# Reading a Minibinder Interface on an Archaeal Sulfotransferase

A methionine, flexible and oily, sat among charged and aromatic side chains at the binding site of this archaeal sulfotransferase family protein. A helical minibinder of 93 residues lay across it. Every structure here was modelled, and every verdict on binding was a prediction drawn from those models, with nothing measured.

Target sequence: MIVMILGMSKSGTTLAARTLDAAGINFSPEKKRADYPSCPYENLEGCRICMEQIEIDRKKSLYYPTKIKDSTRIVSYIKMRSKQDRNWGFKFPYLTFVYHIWKKYLPEDHIAIALKRTLEGLLWHYSKKGKIILTENKKQTILNIQEKYNNLIDNYGIPVIQFEDFINKGPIVLEKIIGRKLPDVRDGKKH

Starting binder: SEEEEEEELSEELILEIAEFIELILEKGAAIFEIEQFFKEFIEFLAENGRLDPETAEEFIEKVEDLMDKYGDDDEKFIKEIKKVYKEVLKSIK

A model of the two together, with the target as the first chain:
């Protein structure tokens, strides 16, 4: 089983990856990263491949794939991960912008899942849980980036999970998509 | 996991993360994502005994202060974050 997790940062992608990793779908081929909260479940080689495949116009908050002529690194990465583990996943927010490229080289039966969060939830996070006041420009930047993620996710036609549902209901929201019972690895903190 | 093997893997991982941070700075990722990755790197260094915990907290506060000051000026934020990044690298044990 190969699982791809898409979605904007702070929309529950780490919780999804942690849940699936605890169920034996390896997101962390180097086990030390699974125990490390700063970079959990984001395999750096896969992340580097994603970053090389995107262009970012920071002034316009635009994210788009490069004109990639060579997919050798994607193919080699998928082959290497599949040799290491029968059941594996990859999670990185910028995968959302290049998933249409990766999909071509993934097995037909791979699972892709997207996480979304409400704008209110994202603003609460980026205001340090309401402790700071966000400028209108920063709020608009967050909204613009969220809209880009959500438009791509909607165009992919893959299952979408709302972060708020995931936090409140637990792993049941994933179980129908994955086809197996999943552990509850929620930390109990307010989100 | 043996101590010698674990120390060697941590050093390789630190270098991989540092190279990734340099890549996201070069590619021009959104500054709030840069802030998050940078704080995560500083925390990783402290958790692995490669950065003094008090020094790590000071760097995290600097990064947060830069976001508060320059959150509407991406080019200024990136310029100042690169200075903090160099200080972090010099402070690694």
């Amino acid at each position: 089983m190969i699982v791809m997790i898409l979605g904007m940062s702070k929309s529950g992608t780490t919780l999804a990856a942690r849940t699936l990793d605890a169920a034996g779908i390896n997101f962390s081929p180097e086990k030390k990263r699974a125990d490390y909260p700063s970079c959990p479940y984001e395999n750096l080689e896969g992340c580097r491949i994603c970053m090389e495949q995107i262009e970012i116009d920071r002034k316009k908050s635009l994210y788009y794939p490069t004109k990639i002529k060579d997919s050798t690194r994607i193919v080699s990465y998928i082959k290497m991960r599949s040799k290491q583990d029968r059941n594996w996943g990859f999670k990185f927010p910028y995968l959302t912008f290049v998933y249409h490229i990766w999909k071509k080289y993934l097995p037909e039966d791979h699972i892709a899942i997207a996480l979304k969060r409400t704008l209110e939830g994202l603003l609460w996070h980026y205001s340090k849980k309401g402790k700071i006041i966000l400028t209108e420009n920063k709020k608009q930047t967050i909204l613009n980036i969220q809209e880009k993620y959500n438009n791509l996710i909607d165009n992919y036609g893959i299952p979408v999970i709302q972060f708020e549902d995931f936090i409140n209901k637990g792993p049941i929201v994933l179980e129908k998509i994955i086809g197996r019972k999943l552990p509850d690895v929620r930390d109990g903190k307010k989100h | 996991s043996e101590e010698e093997e674990e120390e060697e893997l941590s050093e390789e991982l630190i270098l991989e993360i540092a190279e990734f941070i340099e890549l996201i700075l070069e590619k021009g990722a959104a500054i709030f994502e840069i802030e998050q990755f940078f704080k995560e790197f500083i925390e990783f260094l402290a958790e692995n005994g490669r950065l003094d915990p008090e020094t790590a907290e000071e760097f995290i506060e600097k990064v947060e202060d830069l976001m508060d000051k320059y959150g509407d000026d991406d080019e200024k934020f990136i310029k100042e974050i690169k200075k903090v990044y160099k200080e972090v690298l010099k402070s690694i044990k």

Each candidate carried substitutions made on the template, the best design up to that point. Substitutions always refer to the binder.

## 1. L9Y

Leu9, in the binder's first helix, had no steady contact with the target. With tyrosine there, the candidate came out level in the prediction, and the template stayed. The ring rested against target Lys32, a contact that apparently added little.

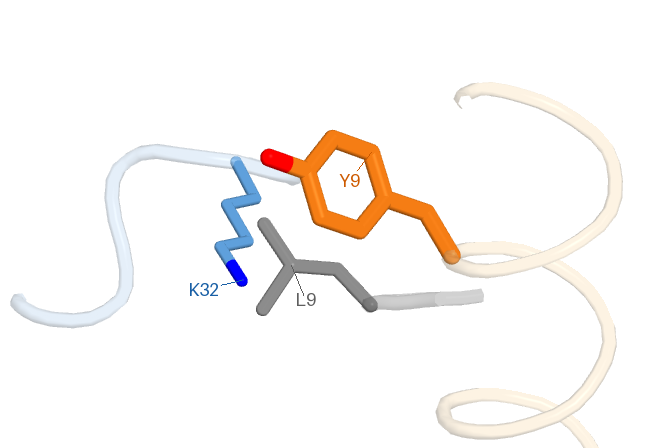
L9Y beside target Lys32, with the old side chain gray, the new one orange and the target blue. Here and below, any dashes link polar atoms that lie close in one sampled model; only those that persist from model to model count as bonds in the text.

## 2. M67F

Binder Met67, in the third helix, only grazed target Lys138. The prediction placed the phenylalanine candidate even with the template, so it was set aside. Phe67 packed against the lysine, but fuller contact with such a flexible side chain may have been worth little.

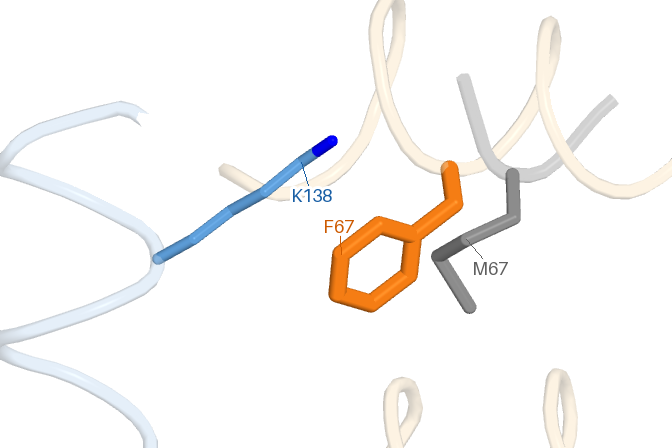
M67F with target Lys138.

## 3. F37Y

In the binder's second helix, Phe37 lay against target Phe92. Tyrosine came out ahead in the prediction, and this candidate became the template. Tyr37 gave up the Phe92 contact and hydrogen-bonded to target Glu42. A hydroxyl can donate a hydrogen bond to a carboxylate, which plausibly helped, although contacts also shifted elsewhere.

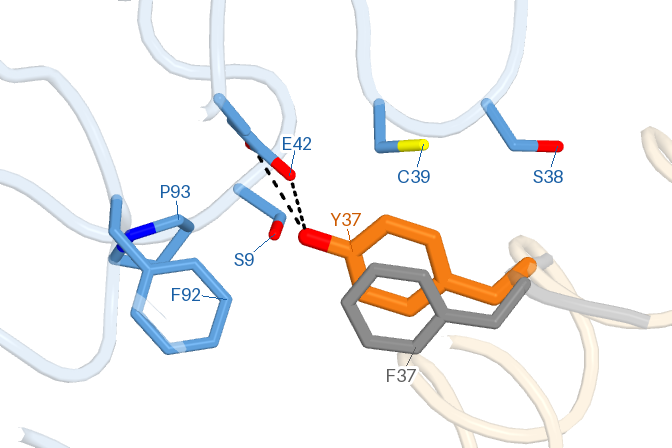
F37Y among target Ser38, Glu42, Phe92 and Pro93.

## 4. I17V and G28I

Binder Ile17, in the first helix, lacked a steady partner, while Gly28, in the following loop, brushed target Met51, Ile56 and Tyr94. Together the substitutions came out level and were not kept.

Val17 barely reached target Leu44. Ile28 packed against target Met51, Tyr63 and Tyr94, and its backbone bonded to Arg58. Meanwhile, binder Glu33 and Tyr37 lost hydrogen bonds to target Tyr149 and Glu42, so gains and losses may have cancelled.

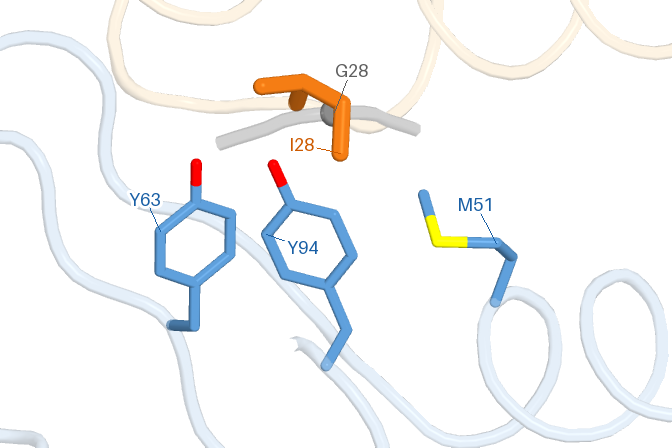
G28I with target Met51, Tyr63 and Tyr94.

## 5. E16V

Glu16, in the binder's first helix, leaned on target Leu44. The valine candidate came out behind in the prediction and was dropped. Val16 still touched Leu44, but binder Phe20 no longer did, and Glu33 lost its bond to target Tyr149. Valine's weaker preference for helices may have unsettled the fit.

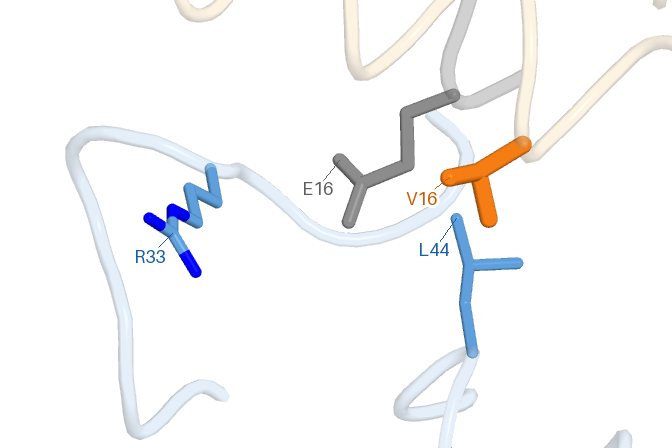
E16V near target Arg33 and Leu44.

## 6. F20L

One helical turn along, binder Phe20 packed against target Leu44, Cys47 and Phe92. Leucine put the candidate ahead in the prediction, making it the new template. Leu20 retained only the Cys47 contact, so the contacts alone did not explain the gain. Perhaps the smaller side chain let the helix settle more comfortably.

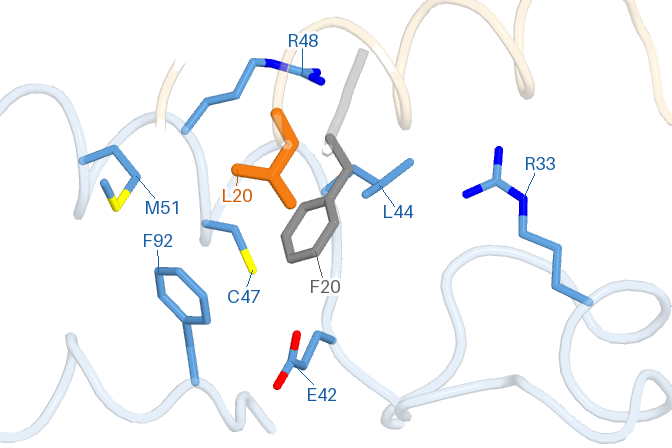
F20L with target Leu44, Cys47, Arg48, Met51 and Phe92.

## 7. F32H and E40H

Both positions lay in the binder's second helix. Phe32 sat against target Tyr126, Thr141 and Ile142, and Glu40 skimmed Pro40. This candidate came out far behind, leaving the template in place.

His32 touched target Tyr126 and Ile145. His40 packed against target Ser38 and Cys39 and made a backbone hydrogen bond to Ser38, while binder Glu47 lost its bond to that serine. A polar ring in a largely oily patch was a likely cost, but neither substitution was tested alone.

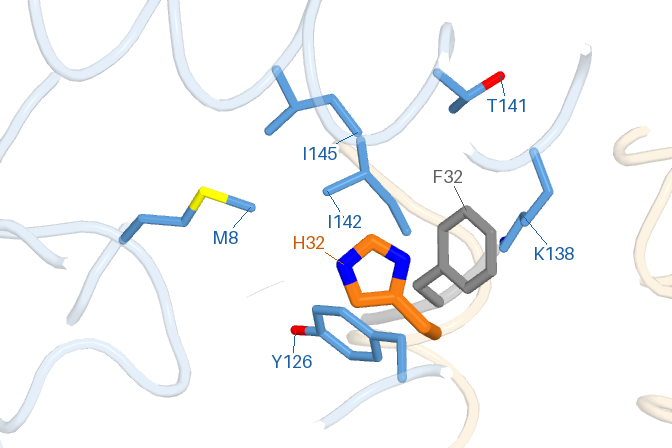
F32H with target Tyr126, Thr141, Ile142 and Ile145.

## 8. A29Q

Ala29, in the binder's first loop, bonded to target Arg58 through its backbone. In the prediction glutamine came out behind, and alanine remained.

Gln29 nevertheless packed against target Tyr63, Tyr94, Phe97 and Tyr149 and formed hydrogen bonds with all three tyrosines. Binder Ile24, however, lost touch with target Met51. Burying an amide strips away its water, and the new bonds may not have repaid that cost.

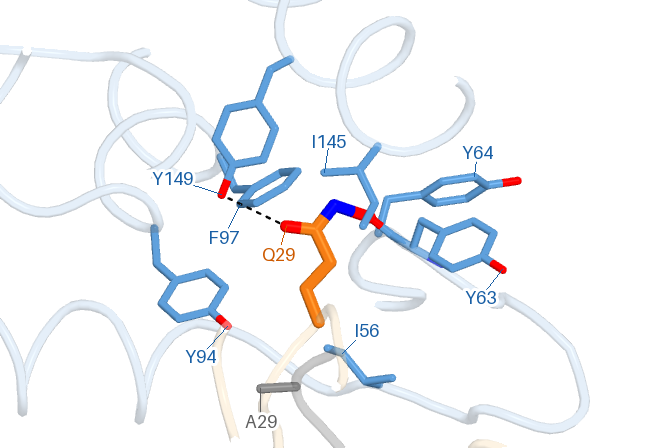
A29Q among target Tyr63, Tyr94, Phe97 and Tyr149.

## 9. I24L

Binder Ile24, late in the first helix, rested on target Met51. Its isomer leucine came out ahead in the prediction and was carried forward.

Leu24 kept the methionine contact and added a backbone hydrogen bond to target Arg58. Elsewhere, binder Ala30 and Asn48 gained bonds to target Tyr94 and Tyr36, while Lys27 lost its bonds to the backbone of Met51 and Ile54. Leucine branches farther from the backbone, which probably suited both the helix and the packing.

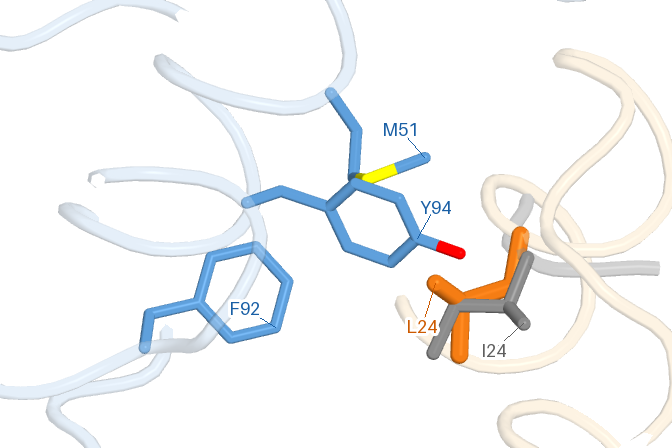
I24L with target Met51, Phe92 and Tyr94.

## 10. G28S and D72E

Binder Gly28 lightly touched target Ile56 and Arg58. In another loop, Asp72 hydrogen-bonded to target Thr135 and Asn137. The pair landed far behind in the prediction and was discarded.

Ser28 packed against Arg58, and Glu72 touched both former partners but bonded only to Thr135. Binder Leu25 lost its backbone bond to target Arg58, and Lys27 its salt bridge with Glu55. Either substitution could have disturbed the fit of its loop.

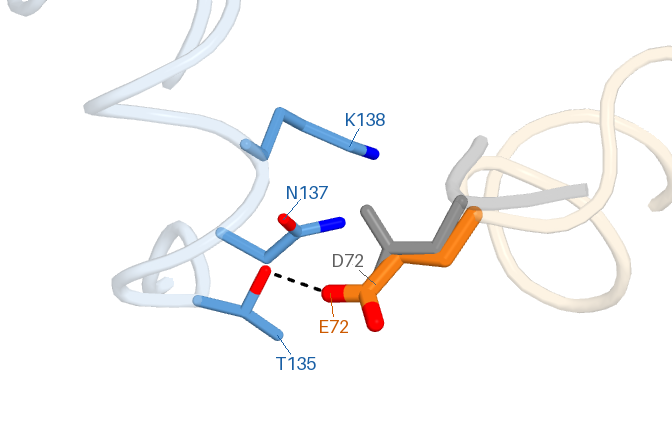
D72E with target Thr135, Asn137 and Lys138.

## 11. M67N

Binder Met67 still made only glancing contact with target Lys138. With asparagine, the candidate came out behind, and the template held. Asn67 made a backbone hydrogen bond to the lysine, but distant contacts changed too: binder Ile17 left target Arg33, and Lys27 lost a backbone bond to Ile56. The local contacts gave no clear explanation.

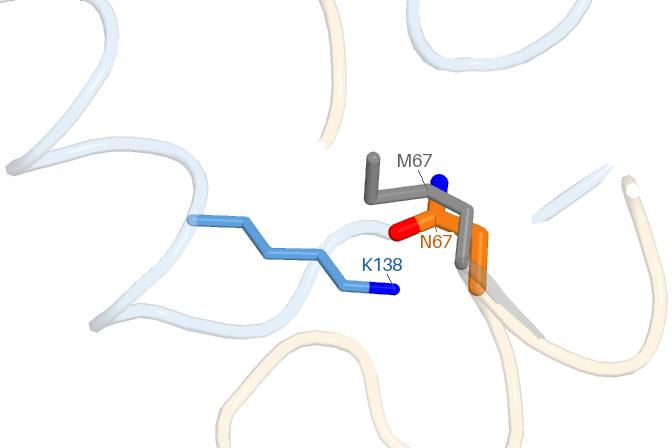
M67N beside target Lys138.

## 12. A29I and N48T

Binder Ala29 touched target Tyr94 and bonded through its backbone to Arg58. Asn48, in the second helix, packed against target Tyr36 and hydrogen-bonded to it. The prediction put this candidate ahead, and both substitutions entered the template.

Ile29 and Thr48 kept the tyrosine packing without those hydrogen bonds. Binder Lys27 regained its bonds to the backbone of target Met51 and Ile54, and Glu33 its bond to Tyr94. An oily side chain may have suited position 29 better than the earlier amide, though the credit could not be divided.

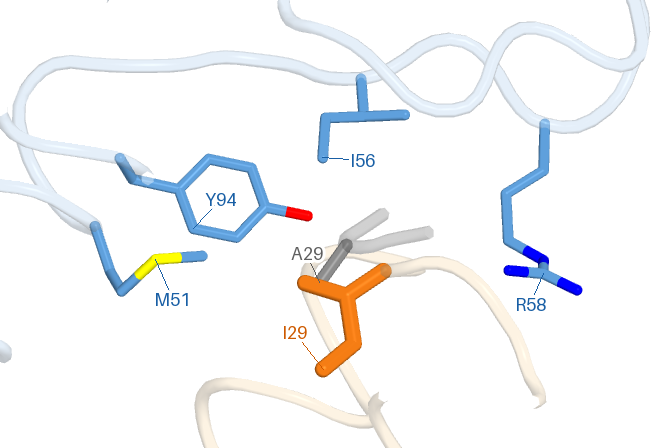
A29I with target Met51, Ile56, Arg58 and Tyr94.

## 13. M67N

On the updated template, binder Met67 again just reached target Lys138. This time asparagine came out level in the prediction, and methionine stayed. The backbone bond to Lys138 reappeared, while binder Tyr37 lost contact with target Glu42. The effect of this substitution seemed to depend on its background, and the Glu42 bond appeared dispensable here.

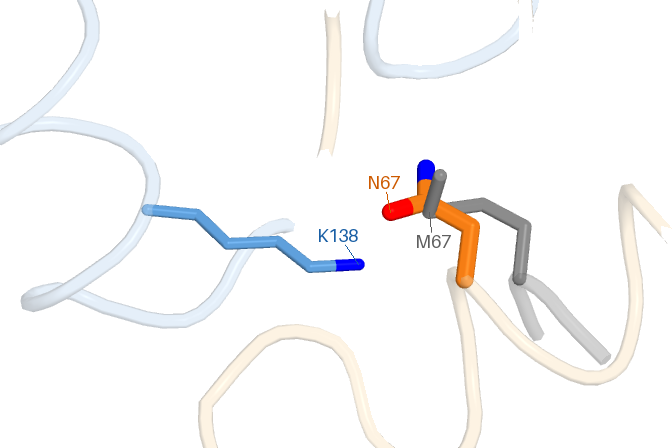
M67N and target Lys138.

## 14. F44W

Phe44, in the binder's second helix, packed against target Tyr36. The tryptophan candidate came out behind and was not adopted. Trp44 kept Tyr36 and also reached target Arg33, but binder Tyr37 stopped packing against Glu42. The larger ring may have nudged the helix out of position.

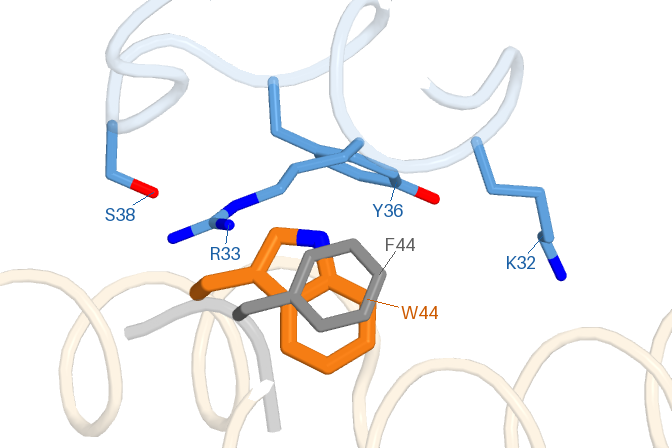
F44W with target Lys32, Arg33, Tyr36 and Ser38.

## 15. D74G and I78G

In the binder's fourth helix, Asp74 hydrogen-bonded to and packed against target Tyr63, while Ile78 brushed Arg58. With two glycines, the candidate came out far behind in the prediction, and the template stood.

Gly74 scarcely touched target Leu62, and Gly78 had no steady contact. Losing the Tyr63 bond and loosening the helix with flexible glycines could both have contributed.

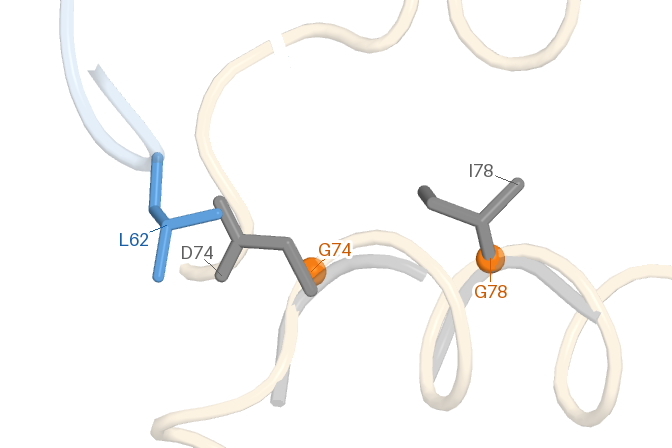
D74G and I78G near target Leu62, with the old binder laid onto the new pose.

## What the target favored

The best design was candidate 12, carrying F20L, I24L, A29I, F37Y and N48T. It came out far ahead of the start in the prediction, with a confidently modelled interface.

Final binder: SEEEEEEELSEELILEIAELIELLLEKGIAIFEIEQYFKEFIEFLAETGRLDPETAEEFIEKVEDLMDKYGDDDEKFIKEIKKVYKEVLKSIK

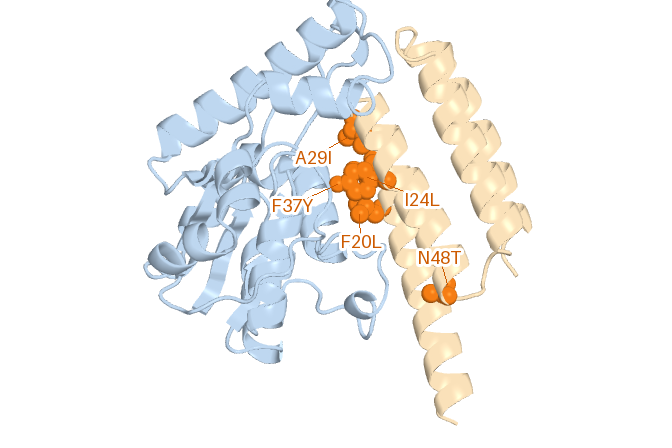
The final complex, with the target pale blue, the binder pale orange and side chains that differ from the start as orange spheres.

The predictions favored leucines at binder positions 20, 23 and 24 along the target's Leu44 to Met51 stretch, and Ile29, gained together with Thr48, against Tyr94. They favored tyrosine at position 37, near target Glu42, and retained Phe32 against Tyr126 and Ile142 and Phe44 against Tyr36.

Polar binder residues completed the modelled interface: Lys27 with target Glu55 and nearby backbone, Glu33 with Tyr94, Glu47 with Ser38, Asp68 with Lys128, Asp72 with Thr135, and Asp74 with Tyr63.

The predictions argued against valine at binder position 16, glutamine at 29 and tryptophan at 44, and strongly against the pairs F32H with E40H, G28S with D72E, and D74G with I78G. Extra contacts at positions 9 and 67 brought no predicted gain. Overall, they favored well-fitting hydrophobic side chains supported by polar partners over added bulk.